Designing a minibinder against a BolA family transcriptional regulator

The surface we are looking at combines an exposed strand, the helices beside it and some histidine-rich loops. It belongs to a BolA family transcriptional regulator from unclassified Pelagibacteraceae, and a 93-residue minibinder covers it. All structures and binding effects here are computed, and none has been measured.

The target sequence: MDINQLSKKIENKLLNDTSIKNVKIIDNTYKHLKHNSHQKGKYHIKLEIKSEILKKTNRIQSNKVIYKILSEELKTDIHSLQISFI

The starting binder: GKKSAKFRFKVEDFKIKVELELEGSFLAVRIWVKDGKNGLKAFEEELFNVEFFDEDDLDLIEELFEDLFEEDFGGDASDALKKARKAVEEILQ

This is the structural model for those sequences.
Amino acid sequence: MDINQLSKKIENKLLNDTSIKNVKIIDNTYKHLKHNSHQKGKYHIKLEIKSEILKKTNRIQSNKVIYKILSEELKTDIHSLQISFI
Amino acid sequence: GKKSAKFRFKVEDFKIKVELELEGSFLAVRIWVKDGKNGLKAFEEELFNVEFFDEDDLDLIEELFEDLFEEDFGGDASDALKKARKAVEEILQ
């Protein structure tokens, strides 16, 4: 799955949750291209998620909500995931 | 513990806590920064799939510490990075 297809899938899955108002997906993969061993289809992703409910919740618990929603992508396409709630 | 590491240090008025925790196939790296005047100033967490863990993931952990130190208090991240690398090696062996 390329980054554009992955980003659309992530956005659709997250916005399906009514508590999430907006999602910005940032591809951090380019920060680490100096190691030519980078594998295609493995992305380093940062999410900026607008959610009043999740922002007020304990940060570890809010992150786990996101990890559960994206559990399939974390197994196959997302190598690392960083999350910020705005 | 055998699946986690935790360490703390101070830079000027900031107290920093770092936790690395292996949960199933994922390594969570957590950083708390507390300012004595304002309490919790920052929290960062990044989750890594350990099945694919390589030098790129170590670089991401280093970037997380360097960005935090440069943005928040301009300190030297080298000691924190050394401890974090050692902890990763011990957890993932």

At the outset, the binder's fourth strand pairs with the target around His79 and Leu81. The binder's sheet reaches the target's helical residues Arg59, Ile60, Asn63, Tyr67 and Leu74, while its first helix lies by the target's histidines. We compare each mutant with the parent sequence, meaning the best design so far. Mutations are always in the binder.

Mutant 1. We begin in the fourth strand with Glu45→Ser, and the modelled interface improves greatly. The glutamate hydrogen-bonds to the target's Asn63 and Tyr67. Serine keeps the bond to Asn63, gives up the one to Tyr67, and gains a backbone hydrogen bond with the target's Ile83. A small, neutral side chain probably lets the two strands pair further along. This becomes the parent sequence.

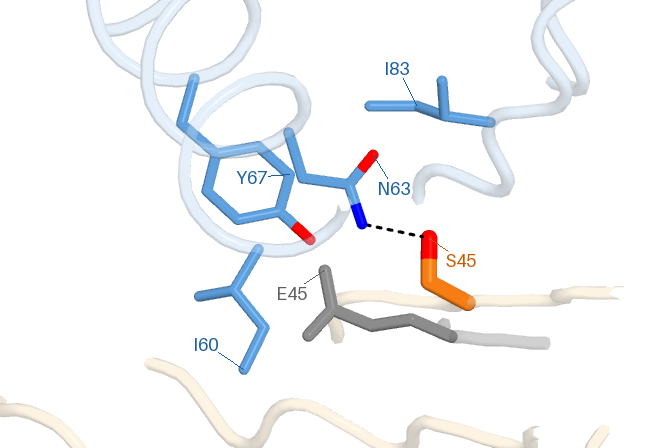
Glu45→Ser beside target Asn63, Tyr67 and Ile83, with the old side chain in gray, the new one in orange and target residues in blue. Dashes in these pictures mark polar contacts in a single prediction; a bond that most other predictions lack is treated as absent in the text.

Mutant 2. With Asn49→Ser and Asp54→Asn, predicted affinity is far lower. In the parent, Asn49 hydrogen-bonds to the backbone of target Leu74 and pairs with target His79, while Asp54, in a loop, only grazes target His35. The mutant cannot be placed reliably on the target. Serine may be too short to anchor the strand, though either mutation could be responsible.

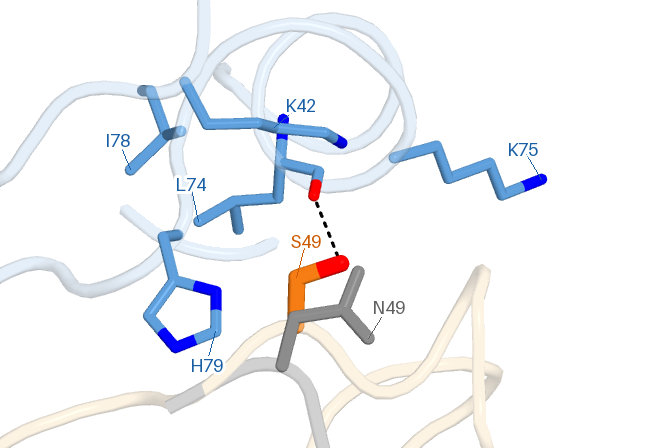
Asn49→Ser near target Leu74, Lys75 and His79.

Mutant 3. Next come Arg30→Gln and Leu40→Tyr, and the modelled interface deteriorates sharply. Arg30, in the third strand, rests on target Ile60, uncomfortably near the positive charge of target Lys64. Leu40, in the fourth, brushes target Arg59. Glutamine should remove the repulsion, yet no dependable complex emerges. The bulky tyrosine may be the trouble, but we cannot separate the two.

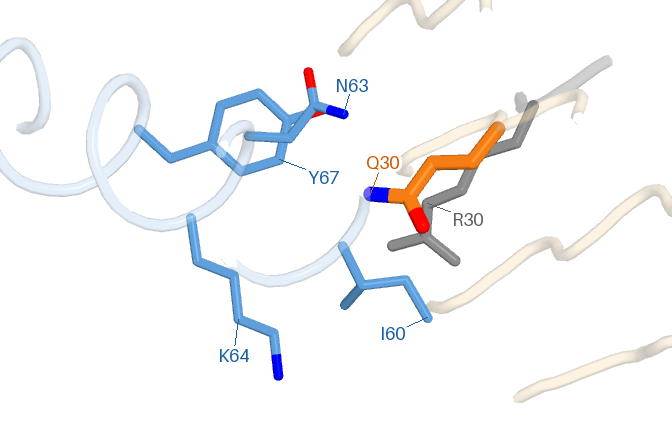
Arg30→Gln facing target Ile60, Asn63 and Lys64.

Mutant 4. In the first helix, Asp56→Tyr and Asp57→Ala give lower predicted affinity. The aspartates hydrogen-bond to the target's His35 and His79, respectively. Tyrosine still leans on His35, but without the bond or the contact with target His32, and alanine loses hold of the target. Carboxylates make good partners for histidine, so the lost bonds are a plausible cost.

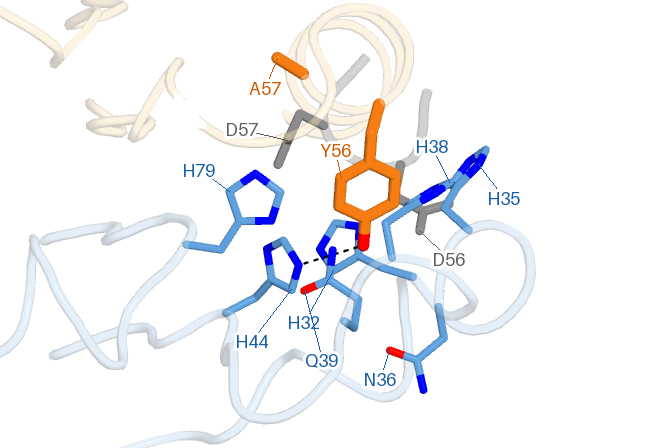
Asp56→Tyr and Asp57→Ala among target His32, His35 and His79.

Mutant 5. The modelled interface deteriorates with Phe26→Tyr and Phe52→Glu. In the third strand, tyrosine meets target Leu74 just as phenylalanine does. The larger difference is in the loop, where Phe52 lies against target Lys42 and His79 and bonds to His79 through its backbone. Glutamate hardly reaches that histidine, and the binder's Asn49 also loses its bond to Leu74. This end of the interface seems to loosen.

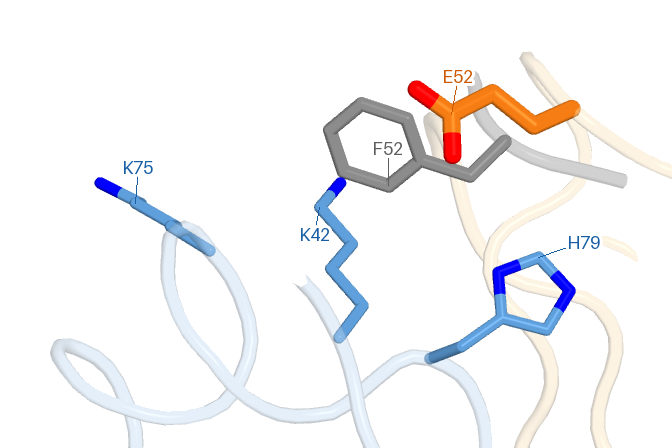
Phe52→Glu near target Lys42 and His79.

Mutant 6. Now take Glu46→Trp and Leu60→Ser, for which predicted affinity is lower. Glu46 lies across the target strand's Ser80 and Gln82, hydrogen-bonding to the serine, whereas tryptophan touches only Gln82. In the first helix, Ser60 trades leucine's packing against target His32 and His44 for a hydrogen bond to His32. Both sites lose coverage, which that bond apparently does not repay.

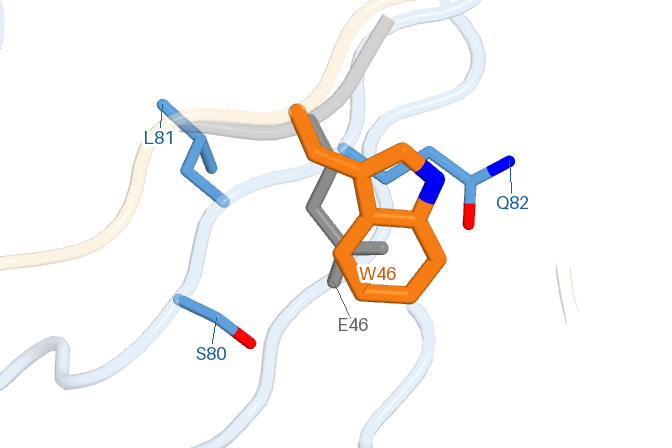
Glu46→Trp over target Ser80, Leu81 and Gln82.

Mutant 7. Combining Phe43→Leu with Leu64→Tyr makes the modelled interface deteriorate severely. Phe43, in the fourth strand, offers a flat face to target Arg59, and Leu64, in the first helix, just reaches target Gln82. The mutant's position on the target is uncertain, so we can only speculate that the arginine needs the ring, or that tyrosine crowds the helix.

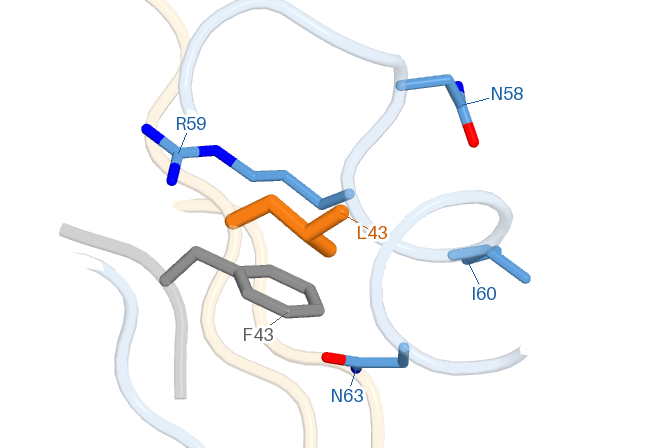
Phe43→Leu near target Arg59 and Asn63, with the mutant laid onto the earlier design's pose.

Mutant 8. With Ser25→Ile and Arg30→Phe, predicted affinity is higher. Loop position 25 makes no lasting target contact in either form. Phe30 keeps the contact with target Ile60, adds target Asn63, and removes a positive charge from beside target Lys64. That lysine now forms a salt bridge with the binder's Glu21, although the binder's Lys2 also comes close. A neutral ring seems to suit this helix face. Both mutations enter the parent sequence.

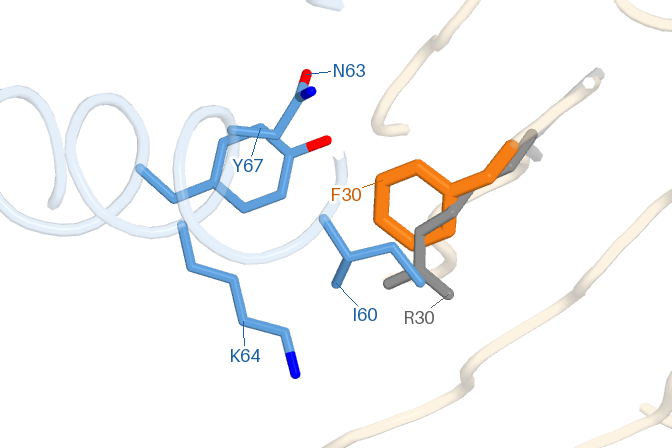
Arg30→Phe against target Ile60 and Asn63, near Lys64.

Mutant 9. Here Leu64→Val stands alone, and the modelled interface deteriorates. Only a faint contact with target Gln82 disappears, which explains little. Valine is shorter and less comfortable in a helix, so the cost may lie within the binder.

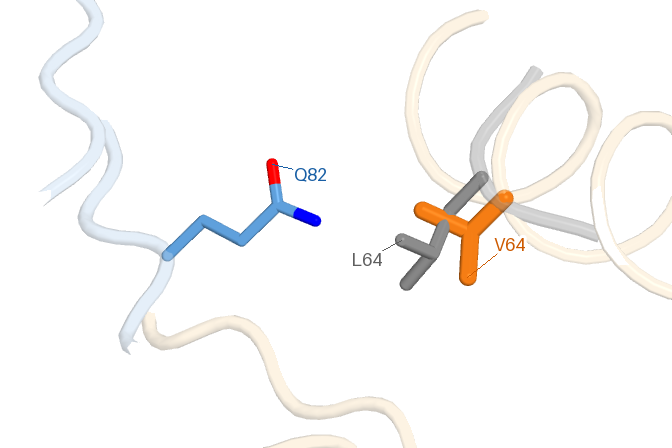
Leu64→Val near target Gln82.

Mutant 10. After Asp56→Val, predicted affinity is essentially unchanged. Aspartate sits against target His35, and valine only skims it. In this parent the contact appears to contribute little, and we keep the aspartate.

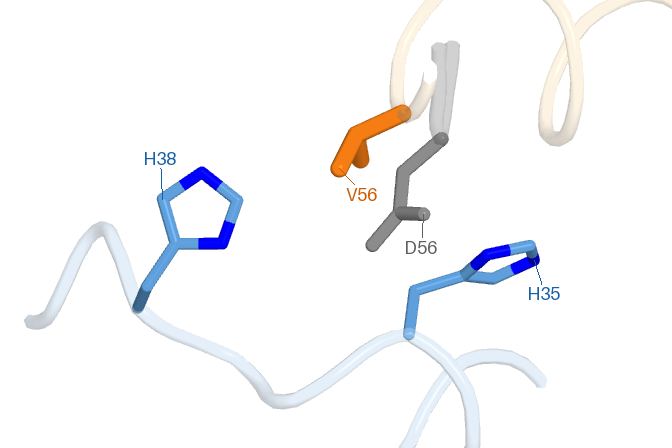
Asp56→Val near target His35 and His38, with the old binder laid onto the new pose.

Mutant 11. Making Leu47→Val, Phe52→Met, Leu60→Val and Asp67→Leu together lowers predicted affinity. Val47 retains its backbone pairing with target Leu81 and its contact with target Tyr67, but no longer reaches target Leu74. Met52 keeps target Lys42 and adds His79, Val60 still meets target His32, and Leu67 grazes target Gln82. With gains and losses so mixed, the contacts point to no clear cause.

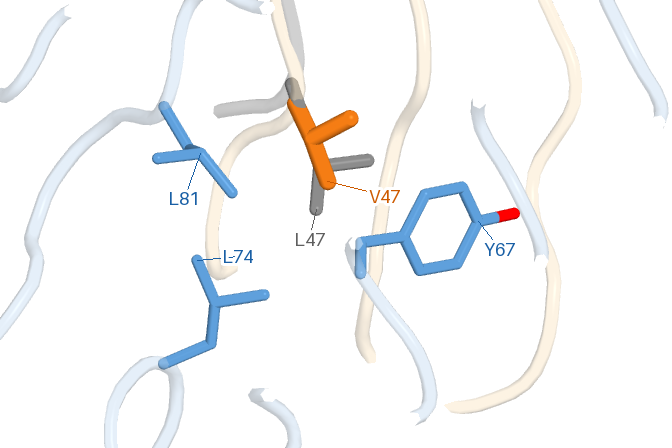
Leu47→Val beside target Tyr67, Leu74 and Leu81.

Mutant 12. For Ser45→Pro, Glu46→Ile, Phe48→Met and Phe52→Gly, the modelled interface deteriorates badly. Pro45 still touches target Asn63 but loses serine's hydrogen bonds to it and to the backbone of target Ile83. Ile46 keeps only target Gln82, Met48 stays on target Ser80, and Gly52 lets go of target Lys42. Proline, with neither a hydroxyl nor a backbone NH, is a likely suspect in a paired strand, though it is not tested alone.

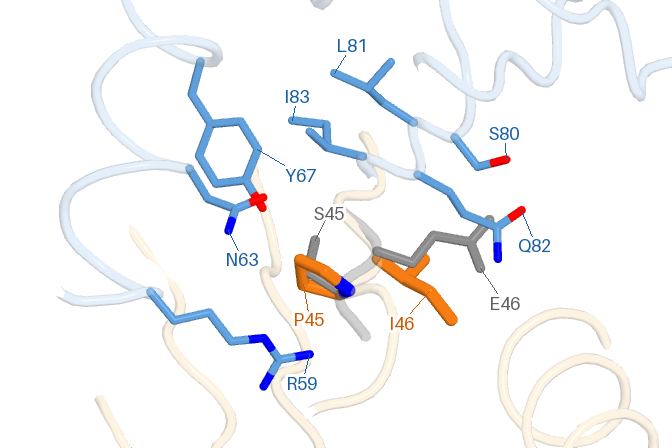
Ser45→Pro and Glu46→Ile near target Asn63, Ser80, Gln82 and Ile83.

Mutant 13. Predicted affinity is lower with Glu19→Ile and Phe30→His. Position 19, in the second strand, is at the fringe of target Ile60 either way. His30 holds on to Ile60 but loses target Asn63, suggesting that a smaller, more polar ring covers this patch less well.

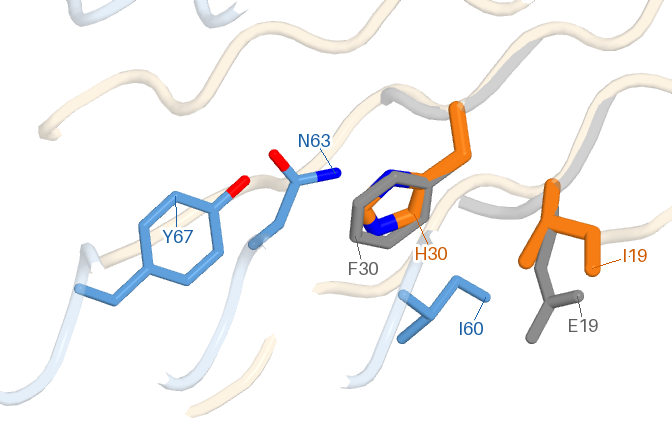
Phe30→His and Glu19→Ile near target Ile60 and Asn63.

Mutant 14. We turn to Trp32→Phe, Glu46→Ile, Leu47→Ala and Phe48→Ile, and the modelled interface improves. Phe32, in the third strand, remains on target Ile60. Ile46 covers target Ser80 and Gln82 without glutamate's hydrogen bond, while Ile48 touches Ser80 more lightly than before. Ala47 gives up target Leu74 but keeps Tyr67 and the pairing with Leu81. The binder's Phe30 now reaches Tyr67, and its Glu23 forms a salt bridge with target Lys64. Smaller side chains may let the sheet settle closer, and isoleucine favors strands, but the credit belongs to the set. All four are carried forward.

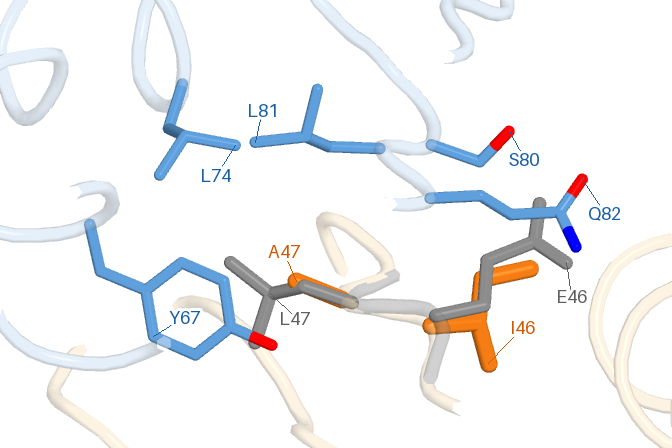
Leu47→Ala and Glu46→Ile by target Tyr67, Ser80, Leu81 and Gln82.

Mutant 15. Phe26→Leu and Glu44→Asp yield higher predicted affinity. Where phenylalanine meets only target Leu74, leucine meets Tyr67 too, perhaps because its flexible side chain fits between them. Position 44, in the fourth strand, has no persistent target contact before or after. The gain comes even though the binder's Glu23 loses its salt bridge. This is our new parent sequence.

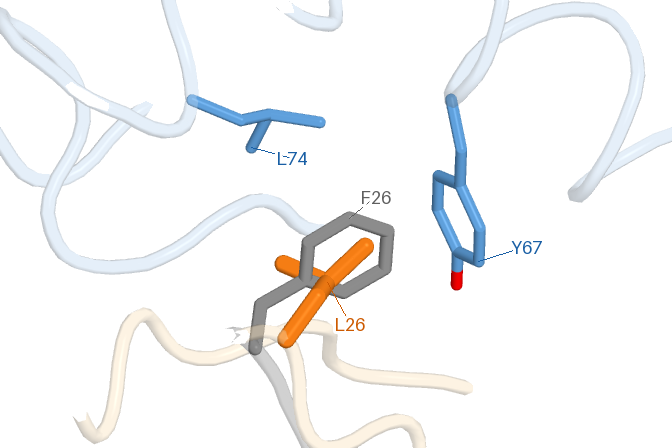
Phe26→Leu beside target Tyr67 and Leu74.

Mutant 16. With Asp56→Glu alone, the modelled interface deteriorates. In this parent, aspartate touches target His35 and hydrogen-bonds to the backbone of target Asn36. Glutamate does neither. The charge is the same, so the extra length probably fits this loop poorly.

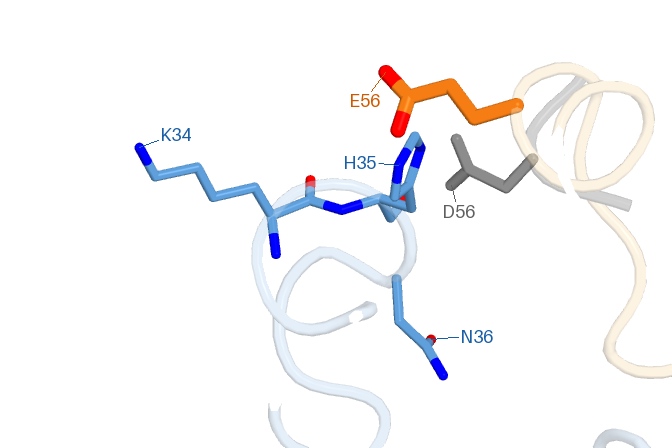
Asp56→Glu near target His35 and Asn36.

Mutant 17. Pairing Glu21→Asp with Asp56→Gln gives lower predicted affinity. Asp21, in the second strand, preserves the salt bridge to target Lys64 and touches target Tyr67, while the binder's Phe30 loses that tyrosine. Gln56 keeps target His35 but not the bond to Asn36. Length may again matter at position 56, though either mutation could contribute.

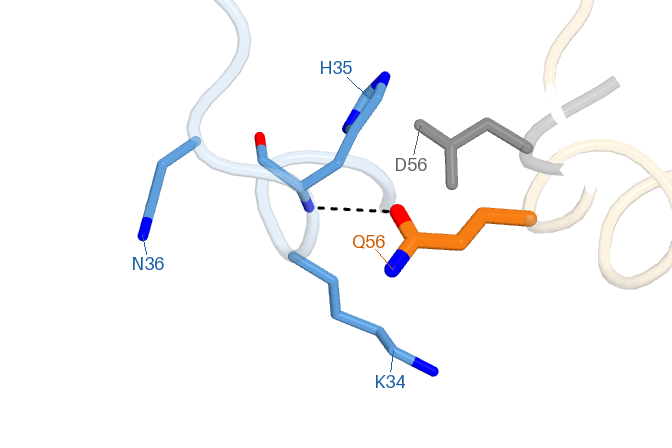
Asp56→Gln near target His35 and Asn36.

Mutant 18. Under Lys2→Val, Phe52→Leu, Asp56→Asn and Asp59→Gly, the modelled interface deteriorates greatly. Replacing Lys2, in the first strand, should relieve repulsion from target Lys64. However, Phe52 lies on target His38, and both aspartates touch target His35. No trustworthy arrangement is found for the mutant. Disturbing these contacts together, with a glycine in the helix, may be too much.

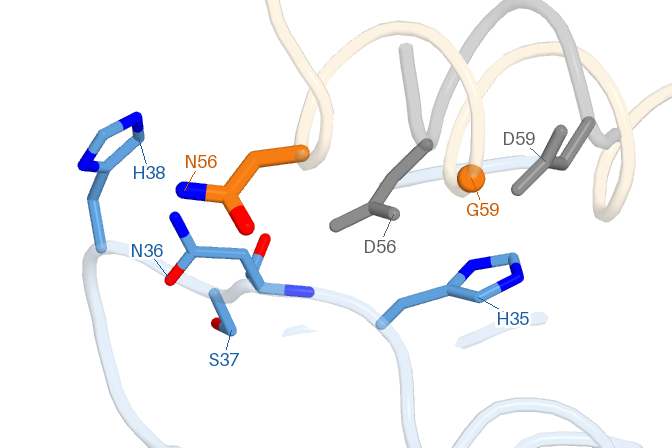
Asp56→Asn and Asp59→Gly near target His35, Asn36 and His38, with the mutant laid onto the earlier design's pose.

Mutant 19. Lys86→Glu leaves predicted affinity about the same. Neither side chain engages the target from this spot in the second helix, which fits the indifference to charge reversal. The parent sequence stands.

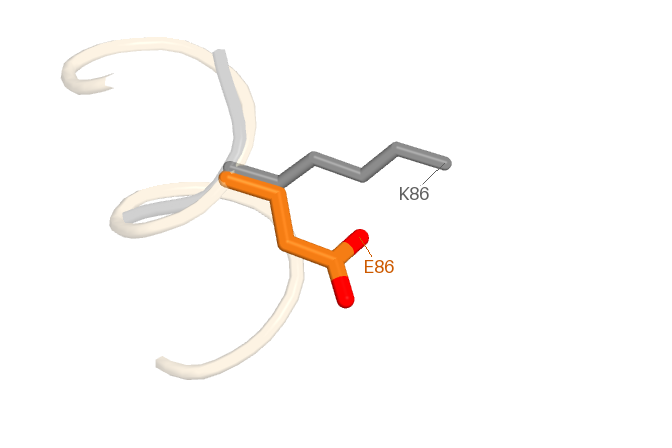
Lys86→Glu, with no target residue close enough to be drawn.

The best design overall is mutant 15, which also inherits the mutations of mutants 1, 8 and 14. Its interface is modelled with confidence, and its predicted affinity is far higher than that of the starting binder.

The final sequence: GKKSAKFRFKVEDFKIKVELELEGILLAVFIFVKDGKNGLKAFDSIAINVEFFDEDDLDLIEELFEDLFEEDFGGDASDALKKARKAVEEILQ

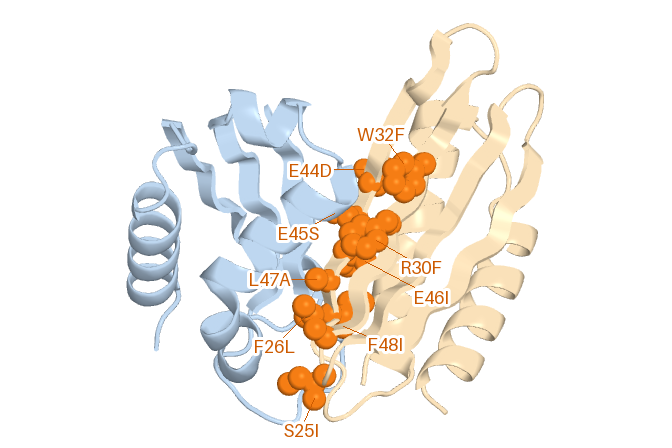
The final complex, with the target in pale blue, the binder in pale orange and side chains that differ from the start as orange spheres.

So what does this target want? The predictions favor a binder strand paired with the target's His79 and Leu81. Along that strand, they favor a small polar Ser45 facing target Asn63, the one gain traced to a single mutation, along with Ile46 over target Ser80 and Gln82 and a compact Ala47 by target Tyr67. Asn49 stays to bond with the target backbone, and Phe43 to cover target Arg59.

Across the target's helices, the predictions favor nonpolar side chains: Phe30 and Phe32 on Ile60, and Leu26 on Tyr67 and Leu74, with the acidic Glu21 answering Lys64. By the target's histidines, the favored binder keeps Phe52, Leu60 and short acidic residues at 56, 57 and 59, although valine is tolerated at 56 in an earlier parent.

The predictions argue against lengthening the binder's Asp56 or trimming its Leu64 to valine. More tentatively, since these mutations come in groups, they argue against proline in the paired strand, a polar or positive residue at position 30, and shortening Asn49.